An aspartate held between two antibody arginines is the most distinctive residue of this site on the target, a putative conserved secreted protein from an unclassified Synechococcus. It sits on a helix studded with aromatic side chains, beside a strand with an accessible backbone edge. All structures and outcomes here are computed rather than measured, and real binding may differ.

Target sequence: MGSSPALARPWLYLSSFSHGGTGEACLRDARIALADFGFTRDVETSRFDSQEGGHVEALLSNAPVRAKIECDPKLGVTSLAVTGLNNDLTYDKYSDLFDAEW

Starting antibody Fv: VH: QVHLVQSGAEVKEPGSSVTVSCKASGGKNRNYLISWVRQAPGQGLEWMGGIILESGTATSAQRFQGRVTFTADESTTTVYMDLSSLRSDDTAVYYCARSRIFYMIGDDDGIKLFFESWGQGTLVTVSS VL: EIVMTQSPATLSLSSGERATLSCRASRSIGTNVAWYQQKPGQAPRLLIYDASSRRTGFSARFAGSGSGTEFTLTISSLQSEDSAIYYCQQFDSSGRFTFGQGTKVEIK

Backbone model:
Amino acid sequence: MGSSPALARPWLYLSSFSHGGTGEACLRDARIALADFGFTRDVETSRFDSQEGGHVEALLSNAPVRAKIECDPKLGVTSLAVTGLNNDLTYDKYSDLFDAEW
Amino acid sequence: QVHLVQSGAEVKEPGSSVTVSCKASGGKNRNYLISWVRQAPGQGLEWMGGIILESGTATSAQRFQGRVTFTADESTTTVYMDLSSLRSDDTAVYYCARSRIFYMIGDDDGIKLFFESWGQGTLVTVSS
Amino acid sequence: EIVMTQSPATLSLSSGERATLSCRASRSIGTNVAWYQQKPGQAPRLLIYDASSRRTGFSARFAGSGSGTEFTLTISSLQSEDSAIYYCQQFDSSGRFTFGQGTKVEIK
Repeated sequence: MGSSPALARPWLYLSSFSHGGTGEACLRDARIALADFGFTRDVETSRFDSQEGGHVEALLSNAPVRAKIECDPKLGVTSLAVTGLNNDLTYDKYSDLFDAEW
Repeated sequence: QVHLVQSGAEVKEPGSSVTVSCKASGGKNRNYLISWVRQAPGQGLEWMGGIILESGTATSAQRFQGRVTFTADESTTTVYMDLSSLRSDDTAVYYCARSRIFYMIGDDDGIKLFFESWGQGTLVTVSS
Repeated sequence: EIVMTQSPATLSLSSGERATLSCRASRSIGTNVAWYQQKPGQAPRLLIYDASSRRTGFSARFAGSGSGTEFTLTISSLQSEDSAIYYCQQFDSSGRFTFGQGTKVEIK
């Protein structure tokens, strides 16, 4: 945070969890979950050089909220991050994705 | 969205033990804490301890150490609280409550734990 | 162990009045405070998290504030459905929790 006056602080919610299965299943399920909860803008999928897992990210269709999911099947870990400028909405979307089936 | 469903009411004799279960529904993310909070008739809320579903790591409040055990069955997303050597002042409603484990950046950055979901409560009555 | 002390024990006010509930921590805890509403016969509900963030589903009449050792829950215009016991709760860096003893809010 610089010396700029009265700038709103962005909110970030981040967690990681043990997650089995293949990287492709995780990426597919992540894209579906993102879409189900309205993250349908600027959808991008990228894969690790190994082709074993990668990232999916997207913006909420009509608000400044971004989600990114990393699937790392080699470590057996999936990570979820949601960022935004409105805490209530950011927390609600984070909670939706945390509890979703993916 | 998330439901916590607890086992039914129990009537127990002093000196015995009770096990209360709490089943959590939803999702594949198991990195959350299930805590147990009790409330004696007409009294406030008292945290007893809890267990992280994913790791099985358990913590007990100091006053219950030696009497309470928390276990988890990750495959059914069910946690169990076993309270032993019951006495009449253990008569209470026992709640399970869930905290997602997450890192937050905002006003005070760090790991944050809040009881965002609660079970319906289980009355345990210990005869005098 | 961190002790959370709430005041007053009971707050009796008329509908439409402003309620102010206080919670003090025995040592500095940053914003690691939540407030819960509990109505008779029901489980508590998360009302405020991280000292000042209101849970979706609660009216904007509810506001939380404070940091460090002193925290406040304010209800700007009491409604009959706000009659409940309100608990503050802290968590610490070791993952332990304590509750205040509660403030009962009554509508005259």

Numbering is sequential along each chain. The aspartate is target Asp99, paired with heavy Arg98 and Arg100. Heavy CDR3 also runs along the target strand, while light CDR2 meets the start of the helix.

## Mutant 1: heavy Arg30Tyr and Tyr103Asp

Heavy Arg30, in CDR1, grazes target Phe17, and heavy Tyr103, in CDR3, pairs backbones with target Leu14. Owing to these edits, the predicted complex weakens greatly against the starting design. No reliable pose emerges. Aspartate may suit strand pairing poorly, but neither edit is tested alone.

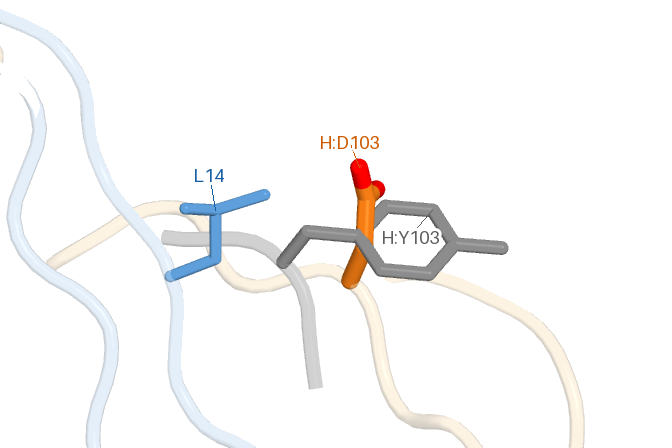
Heavy Tyr103Asp beside target Leu14, with the old side chain gray, the new one orange and the target blue. Here and below, any dashes link polar atoms that lie close in one sampled model; the discussion ignores those that don't recur across predictions.

## Mutant 2: heavy Glu54Ile and Arg100Pro

Heavy Glu54, in CDR2, lies against target Phe17 and Ser18. Heavy Arg100, besides its salt bridge, hydrogen-bonds to target Tyr91 and Ser95 and rests on Phe98. Benchmarked against the best design so far, this mutant ranks far lower for predicted binding. Its placement is uncertain. Proline offers neither arginine's charge nor its reach, and may also distort CDR3.

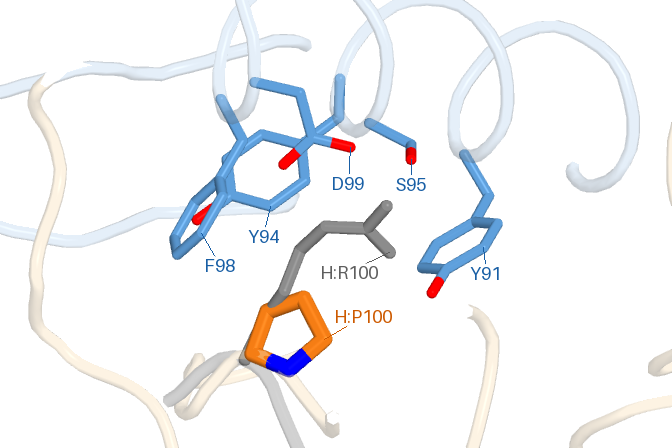
Heavy Arg100Pro with target Tyr91, Ser95, Phe98 and Asp99.

## Mutant 3: heavy Asn29Leu and Ile105Thr

Heavy Asn29, in CDR1, touches target Phe17 and Phe98, while heavy Ile105, in CDR3, packs against target Leu12 and pairs with its backbone. Relative to the best design so far, the edits weaken the modeled association.

Heavy Thr105 keeps both contacts, though its smaller, polar side chain may suit leucine less well. Heavy Leu29 disengages, and heavy Gly27 and Asn31 lose hydrogen bonds as Lys28 gains one, suggesting a rearranged CDR1.

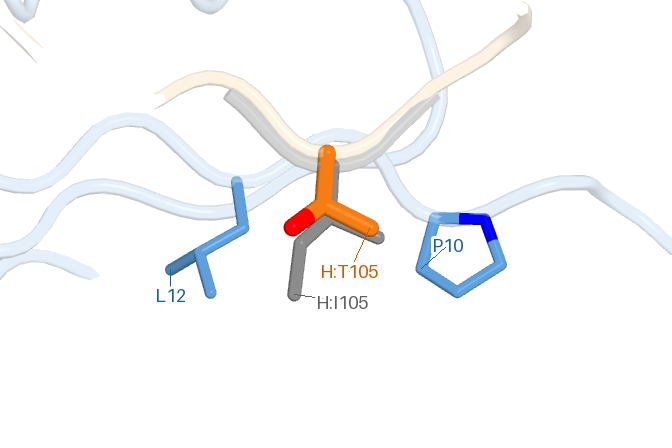
Heavy Ile105Thr with target Pro10 and Leu12.

## Mutant 4: heavy Tyr103Phe and Glu116Arg

In CDR3, heavy Tyr103 pairs with target Leu14, and heavy Glu116 brushes target Tyr91. The modeling suggests that these edits greatly loosen binding, and it yields no trustworthy pose. Phenylalanine can make the same backbone bond, so suspicion falls on reversing a charge in an arginine-bearing loop, though the missing hydroxyl could matter too.

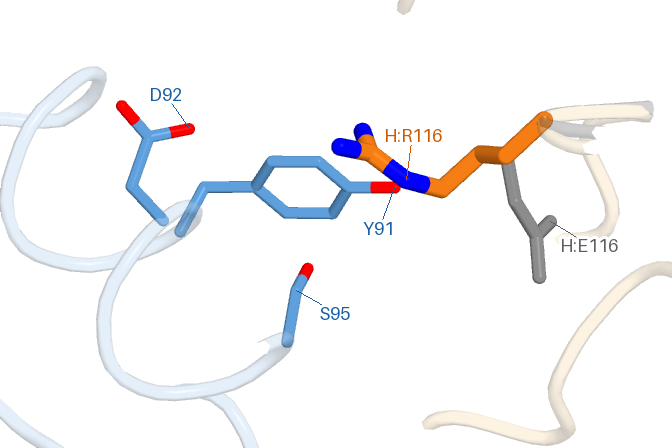
Heavy Glu116Arg, laid onto the earlier design's pose, with target Tyr91, Asp92 and Ser95.

## Mutant 5: heavy Glu54Ile and Leu113Phe

Heavy Glu54 touches target Phe17 and bonds to the backbone of Ser18, whereas heavy Leu113, in CDR3, has no lasting target contact. Here the edits keep predicted binding about steady, and the starting design stays.

Neither new side chain settles on the target, but heavy Phe114 now meets target Tyr91. Heavy Glu54 appears dispensable, which points to the proline as the main problem in mutant 2.

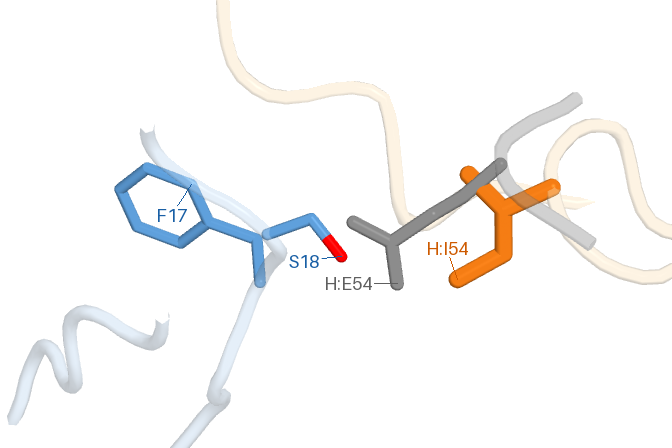
Heavy Glu54Ile with target Phe17 and Ser18.

## Mutant 6: heavy Asn29Ser and Arg100Trp

Heavy Asn29 rests on target Phe17 and Phe98, and heavy Arg100 spans the helix from target Tyr91 to Asp99. Owing to this pair, the complex is expected to weaken sharply, with no dependable pose. Tryptophan might seem suited to an aromatic surface, but it is rigid and cannot replace the salt bridge. The serine's share is unknown.

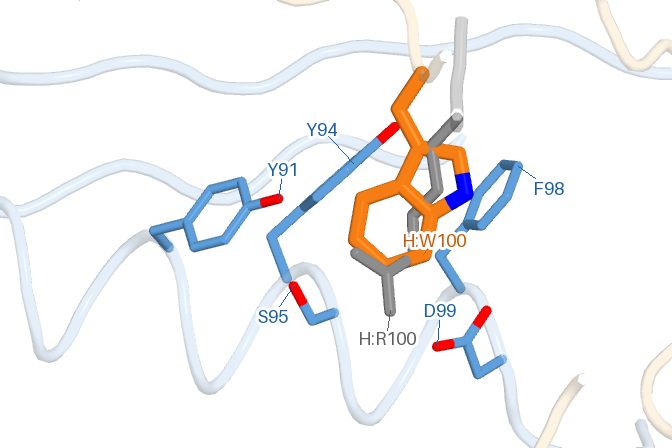
Heavy Arg100Trp with target Tyr91, Ser95, Phe98 and Asp99.

## Mutant 7: heavy Phe102His

Heavy Phe102, in CDR3, sits among target Tyr13, Tyr91 and Tyr94, where strand meets helix. Benchmarked against the best design so far, the mutant ranks higher for predicted binding and is carried forward.

Histidine keeps target Tyr13 and Tyr94 but leaves Tyr91. Elsewhere, heavy Lys28 reaches target Trp102 and heavy Asn29 bonds to target Ser15. A smaller, polar ring plausibly fits better among the tyrosine hydroxyls while preserving flat packing.

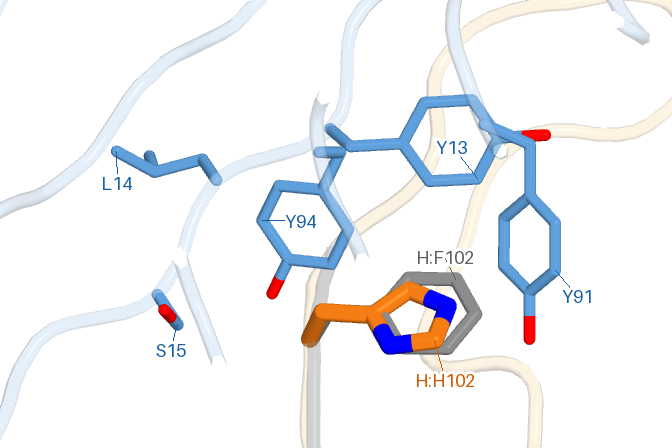
Heavy Phe102His with target Tyr13, Tyr91 and Tyr94.

## Mutant 8: heavy Arg100Gly

Heavy Arg100 still engages target Tyr91, Ser95, Phe98 and Asp99. Relative to the best design so far, removing its side chain greatly weakens the computed association.

Glycine only skims target Phe98, and heavy Tyr32 loses its hold on that ring. New contacts from heavy His102 do not compensate. This single edit isolates the arginine, whose value likely lies in combining charge, hydrogen bonding and a long packing surface.

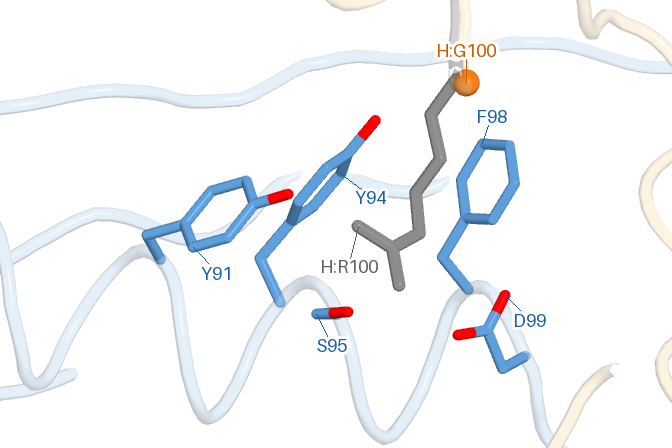
Heavy Arg100Gly with target Tyr91, Ser95, Phe98 and Asp99.

## Mutant 9: heavy Asn31Leu and Met104Asp

Heavy Asn31, in CDR1, bonds to the backbone of target Ser16, and heavy Met104, in CDR3, covers target Trp11 and Tyr13. The modeled complex suggests that the edits loosen binding versus the best design so far.

Both sets of contacts disappear, leaving only glancing ones. Leucine's side chain cannot hydrogen-bond, and aspartate is costly to bury against aromatic rings, so either could contribute.

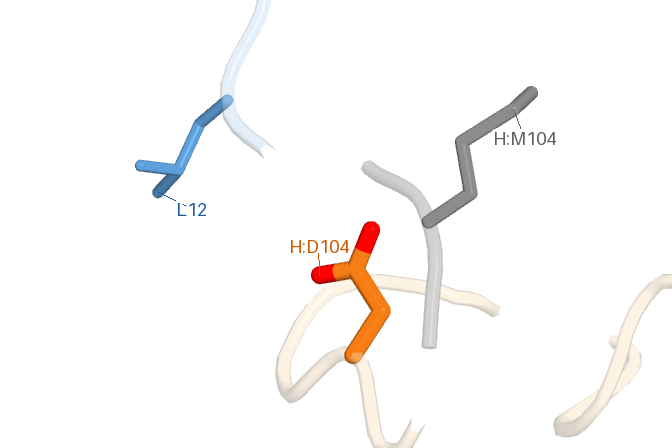
Heavy Met104Asp near target Leu12, with the old binder laid onto the new pose.

## Mutant 10: heavy Met104Val and light Tyr49Phe

Heavy Met104 lies on target Trp11 and Tyr13, and light Tyr49, in the framework, lies on target Tyr91. Here the edits raise predicted binding, and both are kept.

Each new residue retains those partners, while heavy Ile101 gains a backbone hydrogen bond to target Ser15 and heavy His102 bonds to target Tyr94. Valine is hydrophobic and favors strands, so it may steady the pairing, although its effect cannot be separated from the phenylalanine's.

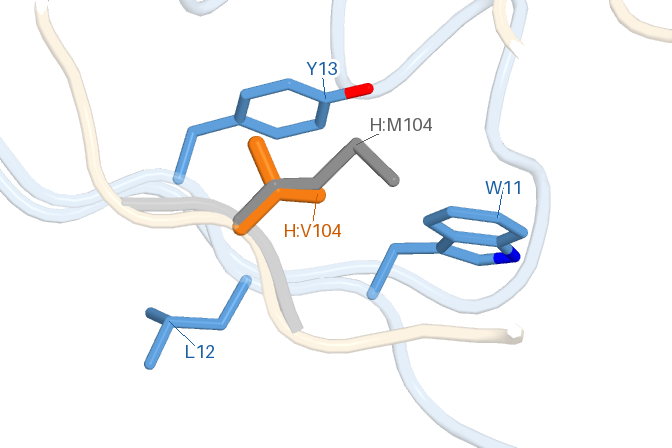
Heavy Met104Val with target Trp11, Leu12 and Tyr13.

## Mutant 11: heavy Gly27Thr and light Arg54Gln

Both old residues bond through their backbones, heavy Gly27 in CDR1 to target Asp99 and Glu101, and light Arg54 in CDR2 to target Asp88. Owing to these edits, the predicted complex strengthens, and both carry forward.

Heavy Thr27 bonds to the backbone of target Asp99 and leans on Glu101, while light Gln54 keeps its bond. Heavy Arg30 replaces heavy Asn29 against target Phe17 and Phe98. A reseated CDR1 may explain the gain, but neither edit is isolated.

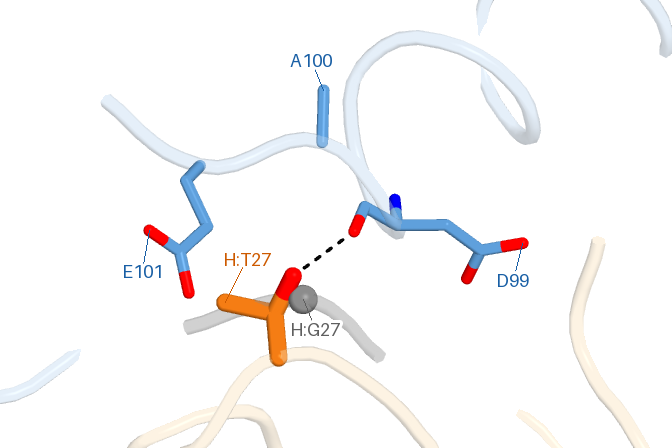
Heavy Gly27Thr with target Asp99, Ala100 and Glu101.

## Mutant 12: heavy Tyr32Ile

Heavy Tyr32, in CDR1, rests on target Phe98 and now hydrogen-bonds to Asp99. Benchmarked against the best design so far, the mutant ranks lower for computed binding.

Isoleucine keeps the packing but loses the bond, and heavy Thr27 and Arg30 shed contacts. Hydrophobic bulk alone seems insufficient where tyrosine supplies both a ring and a hydroxyl.

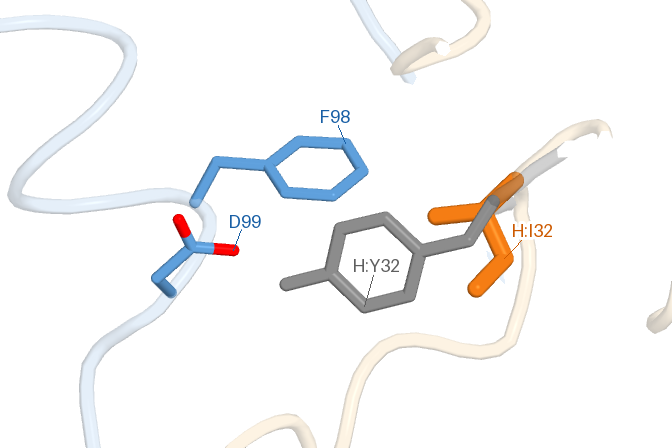
Heavy Tyr32Ile with target Phe98 and Asp99.

## Mutant 13: heavy Ile105Lys and Glu116Ala

Heavy Ile105 lies along target Leu12, and heavy Glu116 now hydrogen-bonds to target Tyr91. Relative to the best design so far, the edits severely weaken the predicted association.

Lysine preserves the packing and backbone pairing, but alanine loses the hydrogen bond, and heavy CDR1 contacts shift. As in mutant 4, losing the glutamate may be costly, though a charge beside target Leu12 could also hurt.

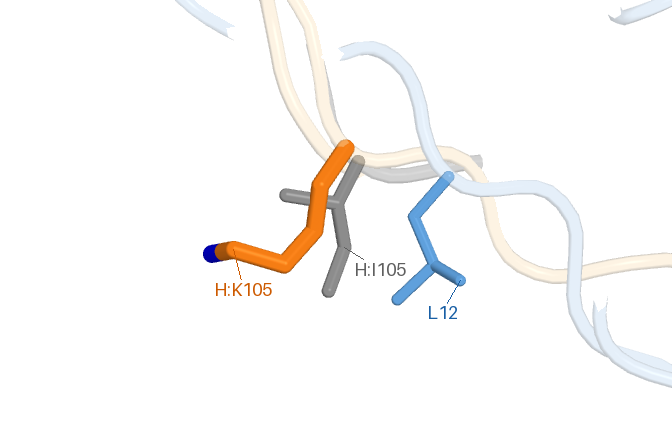
Heavy Ile105Lys with target Leu12.

## Mutant 14: heavy Asp107Ser and light Gln54Asn

Heavy Asp107, in CDR3, forms a salt bridge with target Arg9 and touches Trp11. The backbone of light Gln54 bonds to target Asp88. The modeled complex suggests essentially unchanged binding, and the edits are not kept.

Of these contacts only the salt bridge goes, and light Thr56 gains a bond to target Asp92. The bridge is probably either minor or compensated.

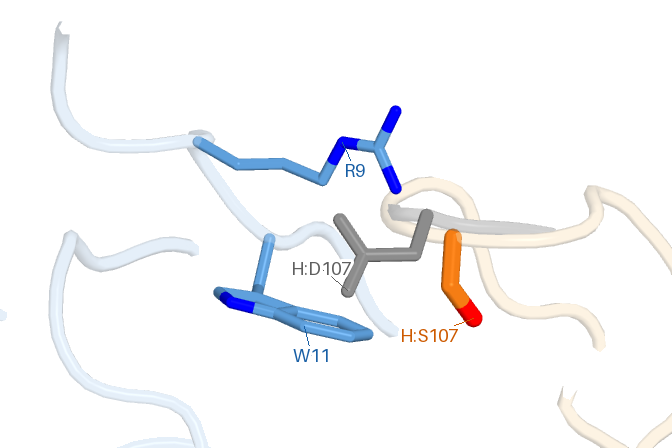
Heavy Asp107Ser with target Arg9 and Trp11.

## Mutant 15: heavy Tyr32Asn and Arg100Asn

Heavy Tyr32 and Arg100 both grip target Phe98 and Asp99. Here the edits lower expected binding by a wide margin.

Heavy Asn100 still meets target Phe98 and heavy Asn32 hardly reaches it, while neither bonds to target Asp99. In line with the single edits at these positions, polarity without reach or charge appears inadequate.

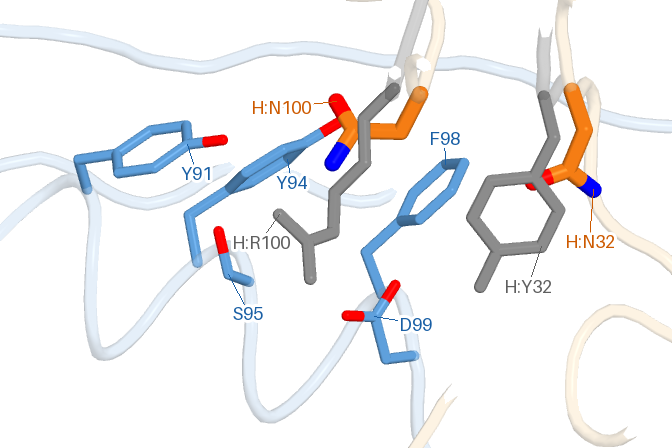
Heavy Arg100Asn and Tyr32Asn with target Tyr91, Ser95, Phe98 and Asp99.

## Mutant 16: heavy Ile101Thr and light Ser53Trp

Heavy Ile101, in CDR3, lightly touches target Ser15 and Phe98, and light Ser53, in CDR2, hydrogen-bonds to target Asn87. Owing to the edits, the modeled complex weakens greatly.

Threonine remains marginal, while tryptophan spreads across target Trp11, Asn87 and Asp88 without the hydrogen bond. Its bulk may displace the antibody despite the added contact, or the isoleucine may have been supporting CDR3.

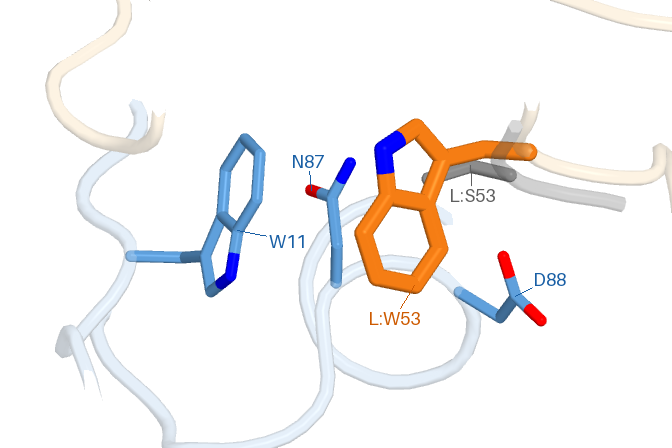
Light Ser53Trp with target Trp11, Asn87 and Asp88.

## Mutant 17: heavy Asp107Phe and light Phe49Ser

Heavy Asp107 engages target Arg9 and Trp11, and light Phe49 sits against target Tyr91. Benchmarked against the best design so far, this mutant ranks lower for predicted binding.

Heavy Phe107 touches both partners without a salt bridge. Light Ser49 and heavy Phe114 let go of target Tyr91, and light Arg55 loses its salt bridge to target Asp92. Since mutant 14 tolerates losing the aspartate, the missing light-chain ring is the likelier cause.

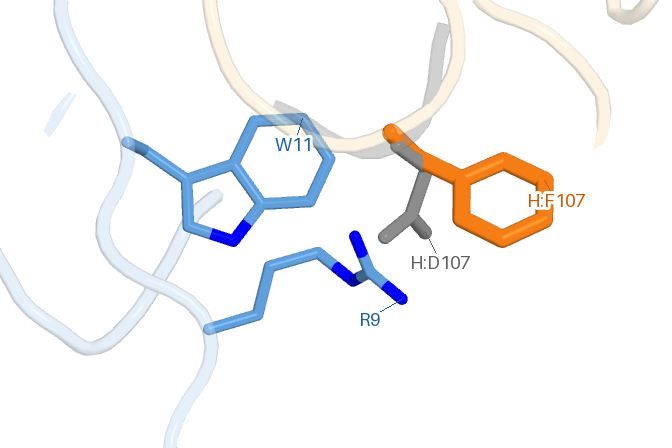
Heavy Asp107Phe with target Arg9 and Trp11.

## The resulting design

The overall best is mutant 11, carrying heavy Gly27Thr, Phe102His and Met104Val with light Tyr49Phe and Arg54Gln. It is predicted to bind far better than the start, with a confidently modeled interface.

Final sequence: VH: QVHLVQSGAEVKEPGSSVTVSCKASGTKNRNYLISWVRQAPGQGLEWMGGIILESGTATSAQRFQGRVTFTADESTTTVYMDLSSLRSDDTAVYYCARSRIHYVIGDDDGIKLFFESWGQGTLVTVSS VL: EIVMTQSPATLSLSSGERATLSCRASRSIGTNVAWYQQKPGQAPRLLIFDASSQRTGFSARFAGSGSGTEFTLTISSLQSEDSAIYYCQQFDSSGRFTFGQGTKVEIK

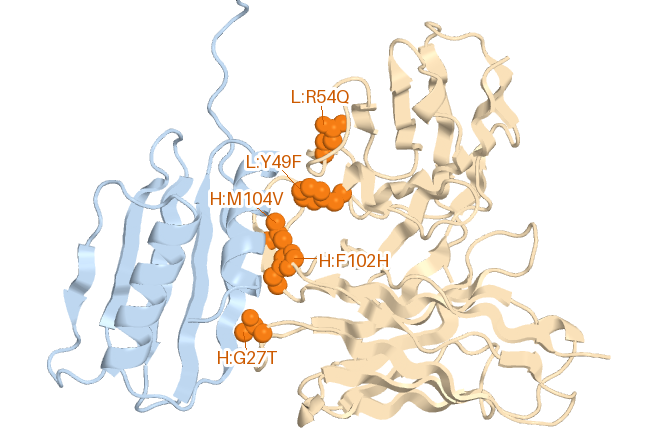
The final complex, with the target pale blue, the binder pale orange and the changed side chains as orange spheres.

## What this target wants

Along the helix, the predictions favor heavy Arg100 and Tyr32, which each pack against target Phe98 and bond to Asp99, with heavy Arg98 adding a salt bridge. Paired edits suggest keeping an aromatic ring at light 49 and glutamate at heavy 116 around target Tyr91, and a small polar residue at light 53.

Along the strand, they favor backbone pairing through heavy 103 and 105, with histidine at heavy 102 among the target tyrosines. Less certainly, they prefer branched hydrophobic side chains at heavy 104 and 105, and threonine at heavy 27. Heavy 54 and 107 appear more forgiving.

They argue most clearly against replacing heavy Arg100 or Tyr32, and more tentatively against charges at heavy 103 to 105, bulk at light 53, and stripping away the side chains around target Tyr91.